Q: What is the target?

A: A single-stranded DNA-binding protein from the Parcubacteria group, possibly just one domain of it.

Q: The target sequence is MILLSNLIITFMNKAQLIGNLTKDVELRNTQSGKIVGGVTLATNKTITDQAGNKNKQATFHNLVIWNKAAEILAQYAHKGSKIYVEGEISNRSYDKPDGTKGYVSEIIVQEFEFLDGKAPDGAEPRETTAAPRTAAAAPKKPVGESEQSGTEEISVKNIPF

The starting 63-residue minibinder is GPSDAEMEAEMRAFFRRMQEAMDELLAQGPFHIDIDNRDNNPDFLAYDAAFRRVMDEQFGPPQ

Computed backbone of the complex, before any changes:
Amino acid sequence: MILLSNLIITFMNKAQLIGNLTKDVELRNTQSGKIVGGVTLATNKTITDQAGNKNKQATFHNLVIWNKAAEILAQYAHKGSKIYVEGEISNRSYDKPDGTKGYVSEIIVQEFEFLDGKAPDGAEPRETTAAPRTAAAAPKKPVGESEQSGTEEISVKNIPF
Amino acid sequence: GPSDAEMEAEMRAFFRRMQEAMDELLAQGPFHIDIDNRDNNPDFLAYDAAFRRVMDEQFGPPQ
């Protein structure tokens, strides 16, 4: 279904980030009986100015993680843990005193991986949230069990016909 | 399904609340987070408190 694949790509909102947790994850029980986790991820970039000086620029991302993925992240990740995250992003900028821009963002985490060697025993190294199915998002591609995710885990080159 | 739509609505409301909180925070003046000493930076602490407050308001207090 070529049209579905193209439509999903044109509506994709996905960021991929590697960074360090600034705190332990805090879990909450929602009124609807779901579990949600919140934590800020710090990412750093080294910027070389015109004089050749190296400066760090940090960006902070507020992570929101749902259900089983939130429980796993909270159990095995801690302040300082290095993780990969992937999810839907909302960005905003602010003015810094030196006249440059800073950035903050919020991420609905769809997938994450532990990068510091603390992956949980018996858990998948890549965990997806129980995020709602929109026109874009799906559970990670299964081998065998979730047939509808074969078209929703979008890499245009890898979608079977 | 209906539960997917409910979670999406909760996230849209979260983003709206978070944008309002950040607008209020940034209206107080220049905002600077020191990446090398963020745990002692008043602006980072205010940013983190705003995030946690919005999480509490939208989803309830921590377990």

Where does it sit?

A: Its two helices and their loops lie mostly across the target's strands, meeting aromatic residues such as Phe60, Trp66 and Tyr94 and charged ones such as Arg28 and Arg92. All structures and binding effects here are model predictions, not experimental findings. Every substitution is in the binder, and each design is compared with the baseline, the best so far.

Q: The first design changes the loops: isoleucine 35 to proline, arginine 38 to tyrosine and proline 62 to alanine. The old residues touch target Ala58, Thr22 and Arg28, respectively. What is the expected outcome?

A: Much improved binding is predicted, and this becomes the baseline. Those contacts persist, while Pro35 adds target Lys56, Tyr38 adds Phe60 and Ala62 adds Glu26. Aromatic packing and a stiffer loop may help, though no substitution can take sole credit.

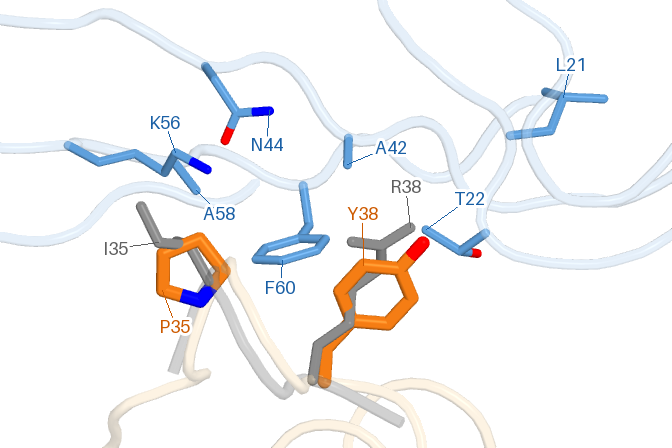
Isoleucine 35 to proline and arginine 38 to tyrosine, with old side chains gray, new ones orange and target residues, including Thr22, Lys56, Ala58 and Phe60, blue. Each close-up shows one of several predicted models, with close polar atoms joined by dashes; the discussion ignores those that don't recur across predictions.

Q: Would serine 3 to glutamine, glutamine 19 to tryptophan and phenylalanine 59 to asparagine tighten or loosen the grip? The first two graze target Lys34 and Arg92; Phe59 rests against Thr30, Val36 and Trp66.

A: Loosen it greatly, the predictions say, with no reliable placement. Small, polar asparagine may be a poor filler for that largely hydrophobic patch.

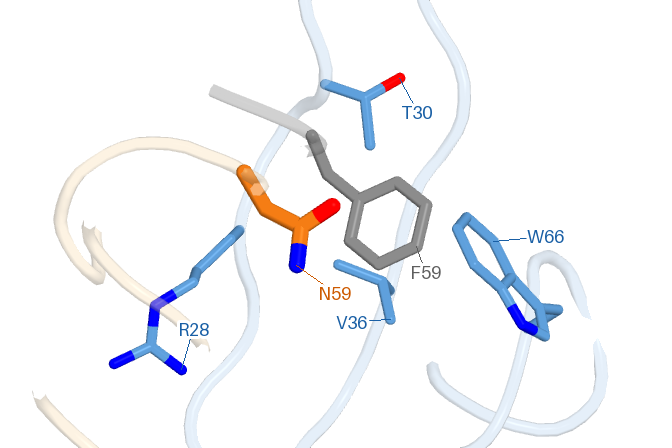
Phenylalanine 59 to asparagine, with target Thr30, Val36 and Trp66.

Q: Loop residue His32 leans on target Pro97. How is binding affected by histidine 32 to aspartate?

A: Very negatively, in the model. Asp32 finds no lasting partner, and binder Asp36 loses its salt bridge to target Lys56. The loop may settle differently without the ring.

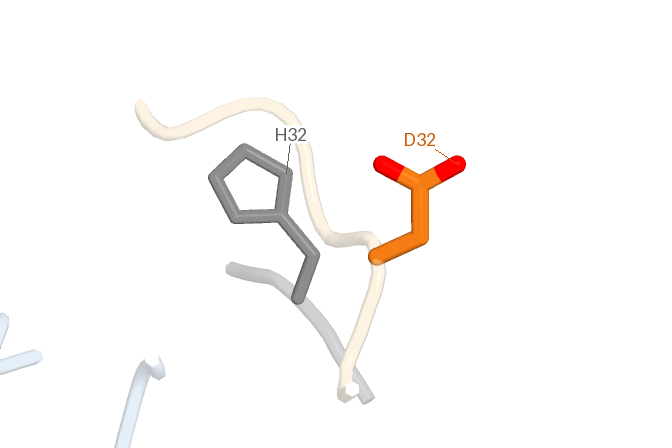
Histidine 32 to aspartate, with the old binder overlaid on the new pose and no target residue near enough to draw.

Q: Does that substitution tend to improve or spoil binding alongside glutamate 8 to glutamine and isoleucine 33 to leucine? Glu8 has no steady partner, and Ile33 touches target Phe60.

A: Together they improve predicted binding, and all three enter the baseline. Asp32 now forms a salt bridge with target Lys96, while Leu33 keeps Phe60 and gains a backbone hydrogen bond with Tyr94. Gln8 makes no steady contact. Aspartate's value evidently depends on context, perhaps on how leucine positions the loop.

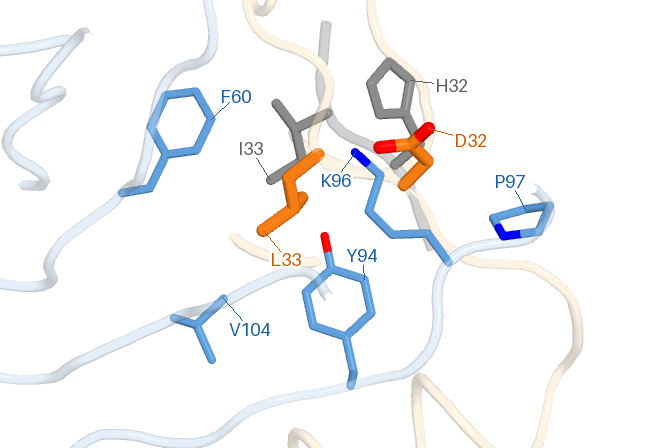
Isoleucine 33 to leucine and histidine 32 to aspartate, with target Phe60, Tyr94 and Lys96.

Q: Do glutamate 10 to tyrosine, phenylalanine 14 to arginine and leucine 33 to methionine make the binder less effective? Glu10 brushes target Trp66, Phe14 meets Val64 and Glu106, and Leu33 holds Phe60 and Tyr94.

A: Yes, far less effective, as modelled. The binder shifts, Tyr10 and Arg14 lack stable contacts, and Met33 lands by target Asp116. Losing Phe14's nonpolar packing may unseat the first helix.

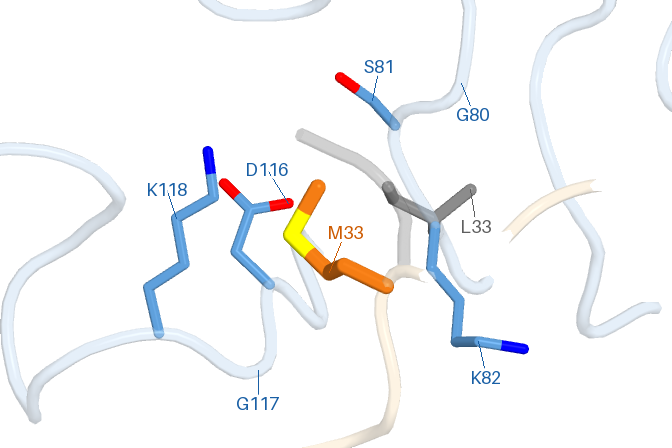
Leucine 33 to methionine, with the old binder overlaid on the new pose near target Lys82 and Asp116.

Q: Do methionine 18 to isoleucine, leucine 33 to threonine and methionine 55 to glutamate compromise binding? Met18 touches target Glu106, Leu33 meets Phe60 and Tyr94, and Met55 covers Arg28 and Val36.

A: Yes, severely, by prediction. In a different pose, Ile18 only skims target Asn62, Thr33 hydrogen-bonds to Asn44 and Glu55 pairs with Arg28. These polar links apparently fail to replace the lost packing.

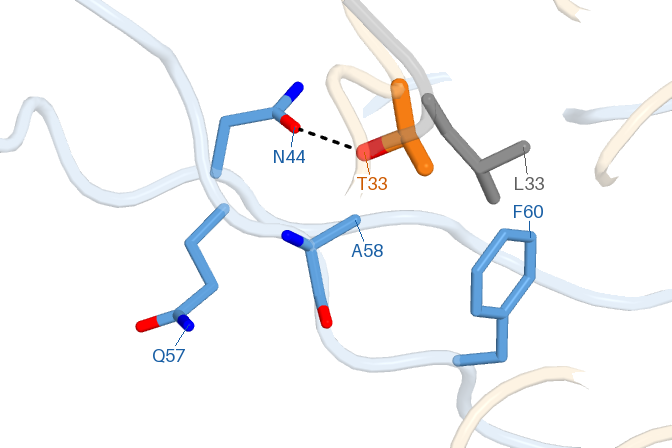
Leucine 33 to threonine, with the old binder overlaid on the new pose near target Asn44, Ala58 and Phe60.

Q: What is expected from methionine 7 to leucine, tyrosine 47 to tryptophan and phenylalanine 51 to methionine? Met7 touches target Lys34 and Trp66. In the second helix, Tyr47 hydrogen-bonds to Asn62 and touches Val104, while Phe51 covers Gly38, Val39 and Asn62.

A: Much diminished binding is expected, with no dependable pose. All three stay largely hydrophobic, so shape may matter, as may the lost tyrosine hydroxyl.

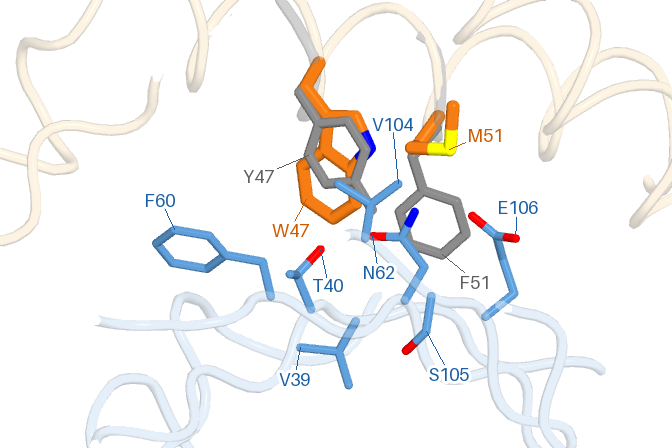
Phenylalanine 51 to methionine and tyrosine 47 to tryptophan, overlaid on the baseline pose near target Val39, Asn62 and Val104.

Q: Would phenylalanine 14 to tyrosine, proline 30 to valine and methionine 55 to aspartate tighten or loosen the grip? The originals touch target Val64 and Glu106, Pro97, and Arg28 and Val36, respectively.

A: Loosen it sharply, in the model, leaving the pose uncertain. An acid at 55 may again suit Val36 poorly, but the other substitutions could contribute.

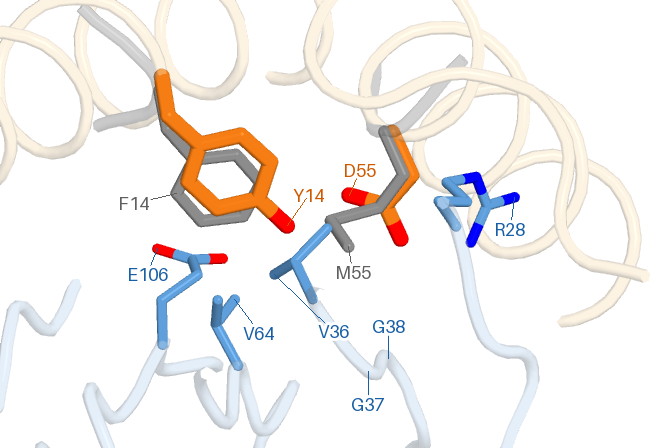
Methionine 55 to aspartate and phenylalanine 14 to tyrosine, overlaid on the baseline pose near target Arg28, Val36 and Val64.

Q: Tyr38 lies against target Thr22 and Phe60. How is binding affected by tyrosine 38 to phenylalanine?

A: The predicted effect is strongly negative, and no convincing pose emerges. Only a hydroxyl is removed, and the contacts do not explain its importance.

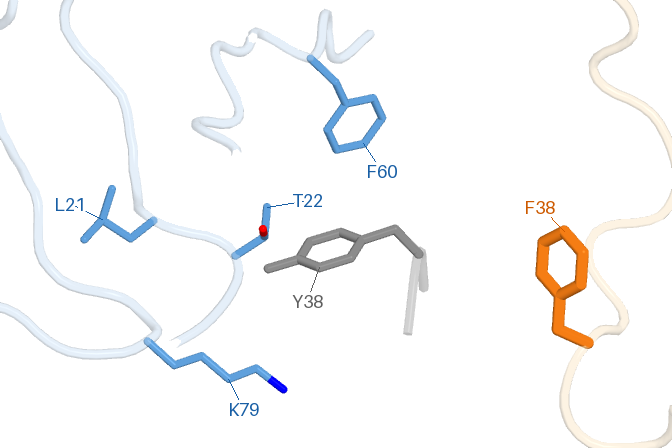
Tyrosine 38 to phenylalanine, overlaid on the baseline pose near target Thr22, Phe60 and Lys79.

Q: Leu26, late in the first helix, touches target Tyr94. Does leucine 26 to arginine tend to improve or spoil binding?

A: It improves predicted binding and joins the baseline. Arg26 hydrogen-bonds to the backbone of target Ser93, and binder Phe15 gains a backbone hydrogen bond with Arg92. Arginine's long reach and hydrogen-bond donors plausibly suit this strand.

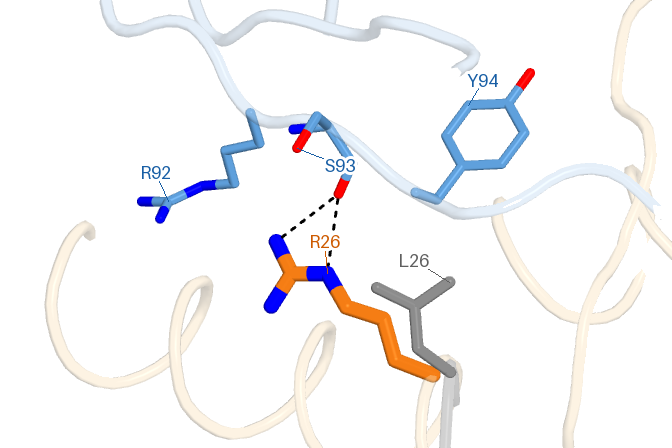
Leucine 26 to arginine, with target Arg92, Ser93 and Tyr94.

Q: Do phenylalanine 31 to glutamine, phenylalanine 51 to histidine and proline 61 to tryptophan make the binder less effective? Phe31 rests on target Tyr94 and pairs backbones with Asp95, Phe51 covers Gly38, Val39 and Asn62, and Pro61 grazes Leu27 and Arg28.

A: Yes, it is predicted to be much less effective, with no trustworthy placement. Making both phenylalanine sites polar may cost too much packing.

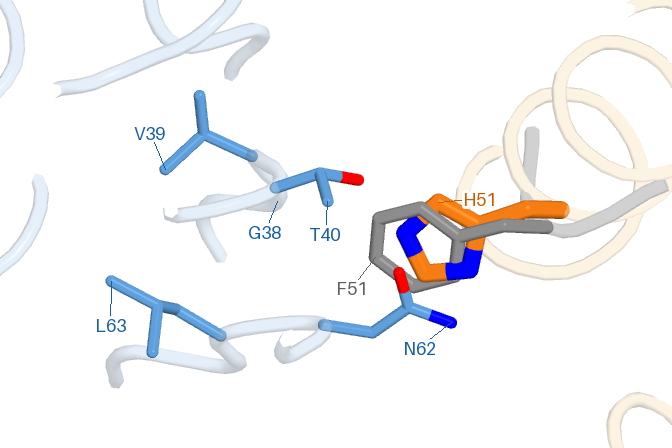
Phenylalanine 51 to histidine, overlaid on the baseline pose near target Gly38, Val39 and Asn62.

Q: Do phenylalanine 31 to valine, leucine 33 to isoleucine and phenylalanine 44 to tyrosine compromise binding? Phe31 and Leu33 share target Tyr94, Leu33 also meets Phe60, and Phe44 touches Thr22 and Phe60.

A: Yes, heavily, in the model, and the pose is unresolved. Beta-branched side chains may fit this loop poorly, or the added hydroxyl may crowd Phe60.

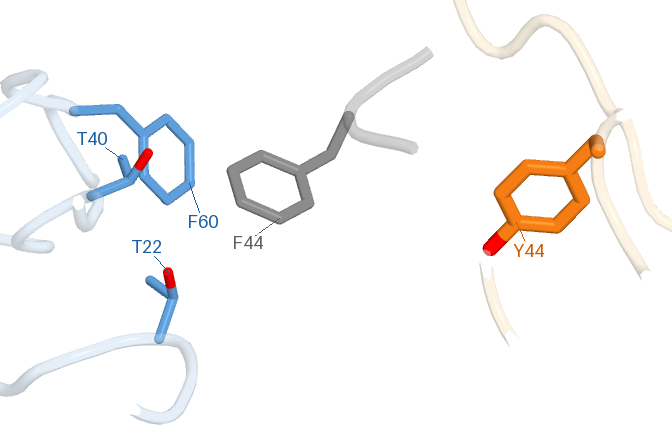
Phenylalanine 44 to tyrosine, overlaid on the baseline pose near target Thr22, Thr40 and Phe60.

Q: What is expected from phenylalanine 31 to lysine, aspartate 39 to proline and phenylalanine 51 to valine? Phe31 meets target Tyr94, Asp39 forms a salt bridge with Lys79, and Phe51 covers Gly38 and Val39.

A: Binding is predicted to be far weaker, without a credible pose. Two rings and a charge pair go at once, so the cause is unclear.

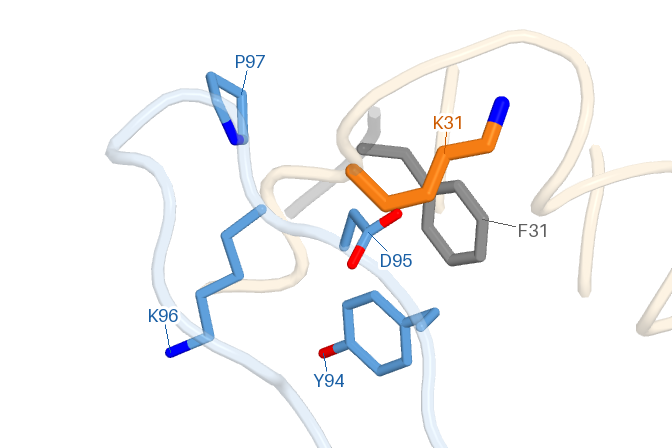
Phenylalanine 31 to lysine, overlaid on the baseline pose near target Tyr94, Asp95 and Lys96.

Q: Would phenylalanine 31 to arginine alone, at that Tyr94 contact, tighten or loosen the grip?

A: The modelled grip loosens greatly, with no secure placement. This isolates position 31, whose ring probably steadies the loop against target Tyr94.

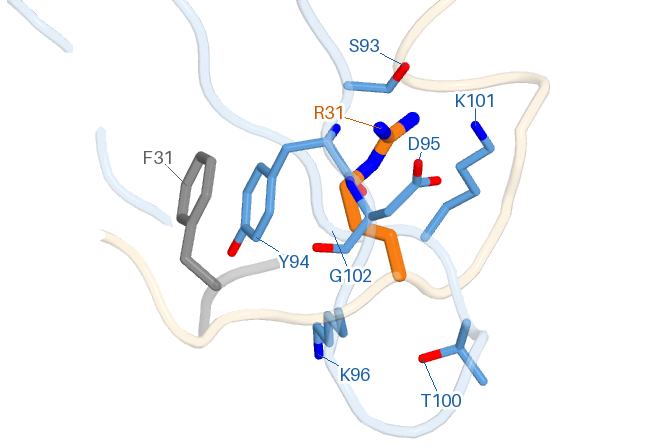
Phenylalanine 31 to arginine, overlaid on the baseline pose near target Tyr94, Asp95 and Lys96.

Q: How is binding affected by aspartate 39 to serine, at the salt bridge with target Lys79?

A: It isn't, really, by prediction, and the baseline stays. Ser39 has no steady partner, so the bridge seems dispensable, perhaps because water competes for those charges.

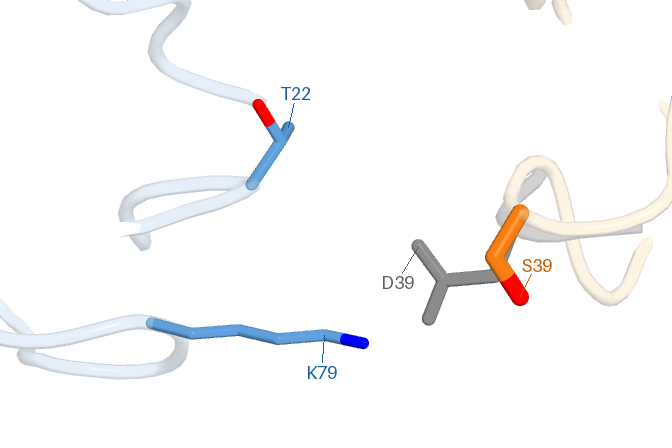
Aspartate 39 to serine, with target Thr22 and Lys79.

Q: Do phenylalanine 15 to histidine, aspartate 48 to glutamate and phenylalanine 51 to leucine tend to improve or spoil binding? Phe15 sits against target Ser90, Glu106 and Ile108, Asp48 skims Lys23 and Thr40, and Phe51 covers Gly38 and Val39.

A: They spoil predicted binding badly, and no firm pose appears. Histidine may be too polar beside Ile108, and leucine lacks a flat face to lay over Gly38.

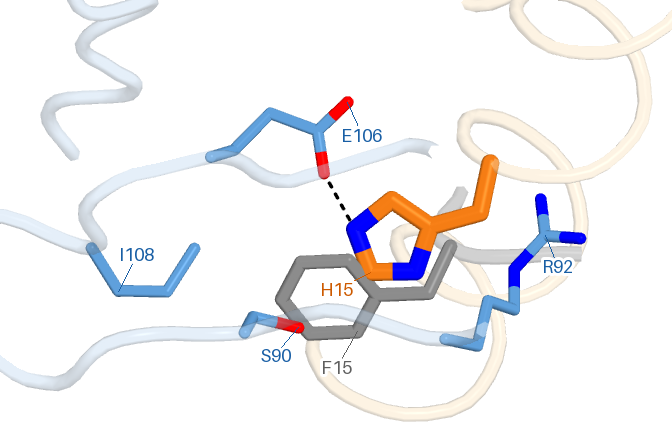
Phenylalanine 15 to histidine, with target Ser90, Glu106 and Ile108.

Q: Does tyrosine 38 to proline, at the contact with target Thr22 and Phe60, make the binder less effective?

A: Yes, far less, as computed. Pro38 holds no steady contact, probably lacking the reach, and a new salt bridge from binder Asp4 to target Lys34 does not compensate.

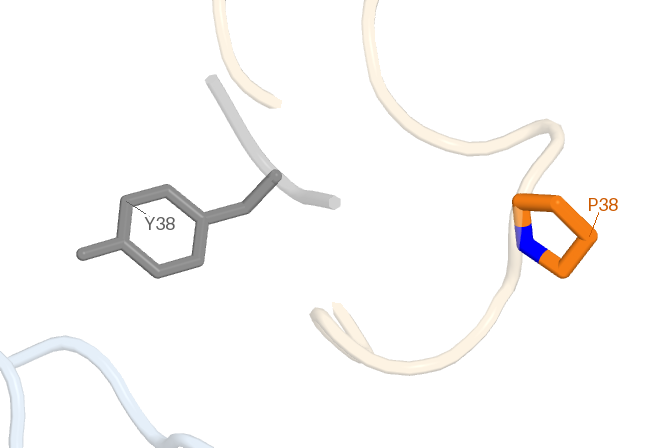
Tyrosine 38 to proline, with the old binder overlaid on the new pose and no target residue near enough to draw.

Q: Do phenylalanine 14 to histidine, aspartate 48 to alanine and alanine 62 to glycine compromise binding? Phe14 meets target Val64 and Glu106, Asp48 brushes Lys23 and Thr40, and Ala62 touches Glu26 and Arg28.

A: Yes, greatly, according to the model, which cannot place the binder reliably. Polarity beside Val64 or a floppier tail could be responsible.

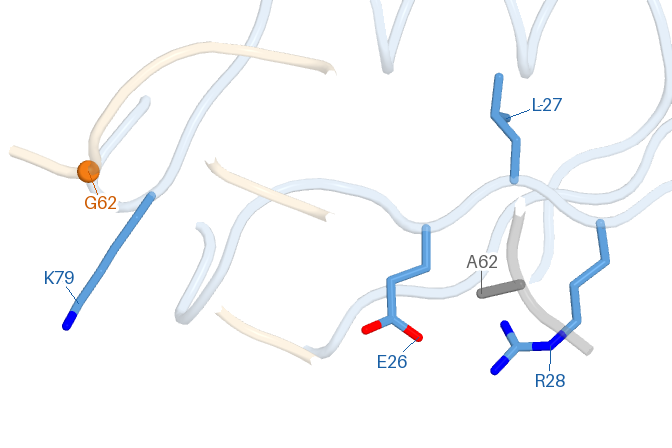
Alanine 62 to glycine, overlaid on the baseline pose near target Glu26, Leu27 and Arg28.

Q: What is expected from phenylalanine 31 to leucine, phenylalanine 51 to tyrosine and glycine 60 to valine? The rings meet target Tyr94 and the Gly38 patch, respectively, and Gly60's backbone hydrogen-bonds to Arg28.

A: Predicted binding is much diminished, with the pose in doubt. Besides the altered rings, valine may resist a backbone turn that glycine allows.

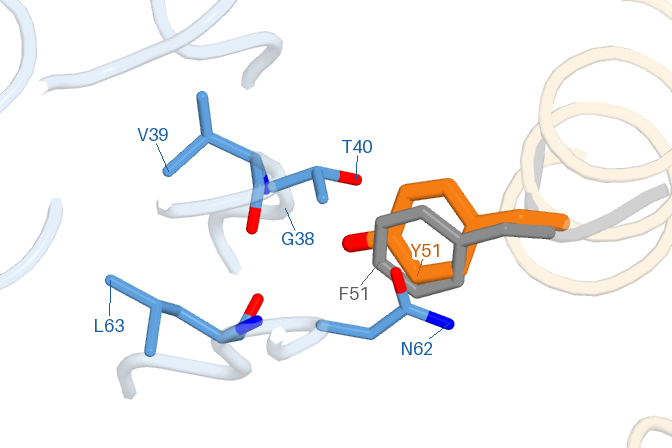
Phenylalanine 51 to tyrosine, overlaid on the baseline pose near target Gly38, Val39 and Asn62.

Q: Which design is best overall?

A: The baseline carrying Gln8, Arg26, Asp32, Leu33, Pro35, Tyr38 and Ala62. It is predicted to bind far better than the start, with a confidently modelled interface. Its sequence is GPSDAEMQAEMRAFFRRMQEAMDELRAQGPFDLDPDNYDNNPDFLAYDAAFRRVMDEQFGPAQ

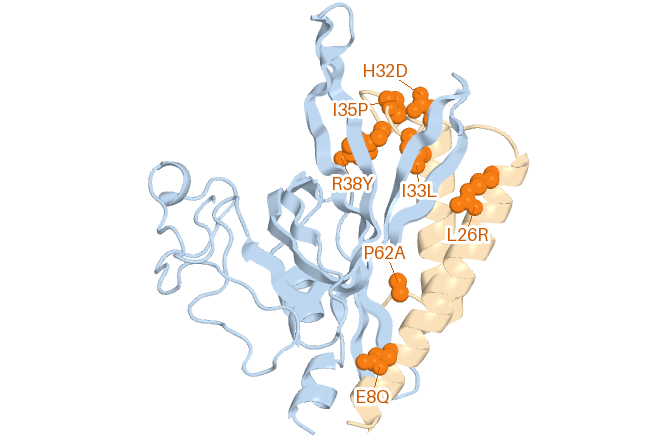
The whole final complex, with the target pale blue, the binder pale orange and side chains that differ from the start as orange spheres.

Q: What does this target want from a binder?

A: The predictions favor broad hydrophobic and aromatic packing, secured by backbone hydrogen bonds. Single substitutions give the clearest evidence: binder Phe31 against target Tyr94, Tyr38 against Thr22 and Phe60, and Arg26 reaching the Ser93 backbone. Position 39 tolerates losing its charge.

Combined substitutions suggest keeping binder Phe14 and Phe15 by target Val64 and Ile108, Leu33 and Phe44 at Phe60, Tyr47 and Phe51 around Asn62, and Met55 and Phe59 over Val36. Asp32 is favored only in company, and in the final model it is binder Asp34 that pairs with target Lys96.

The predictions argue against trading these packing residues for small or charged ones, even to gain a salt bridge, and against assuming that similar side chains are interchangeable, since even phenylalanine fails to stand in for Tyr38.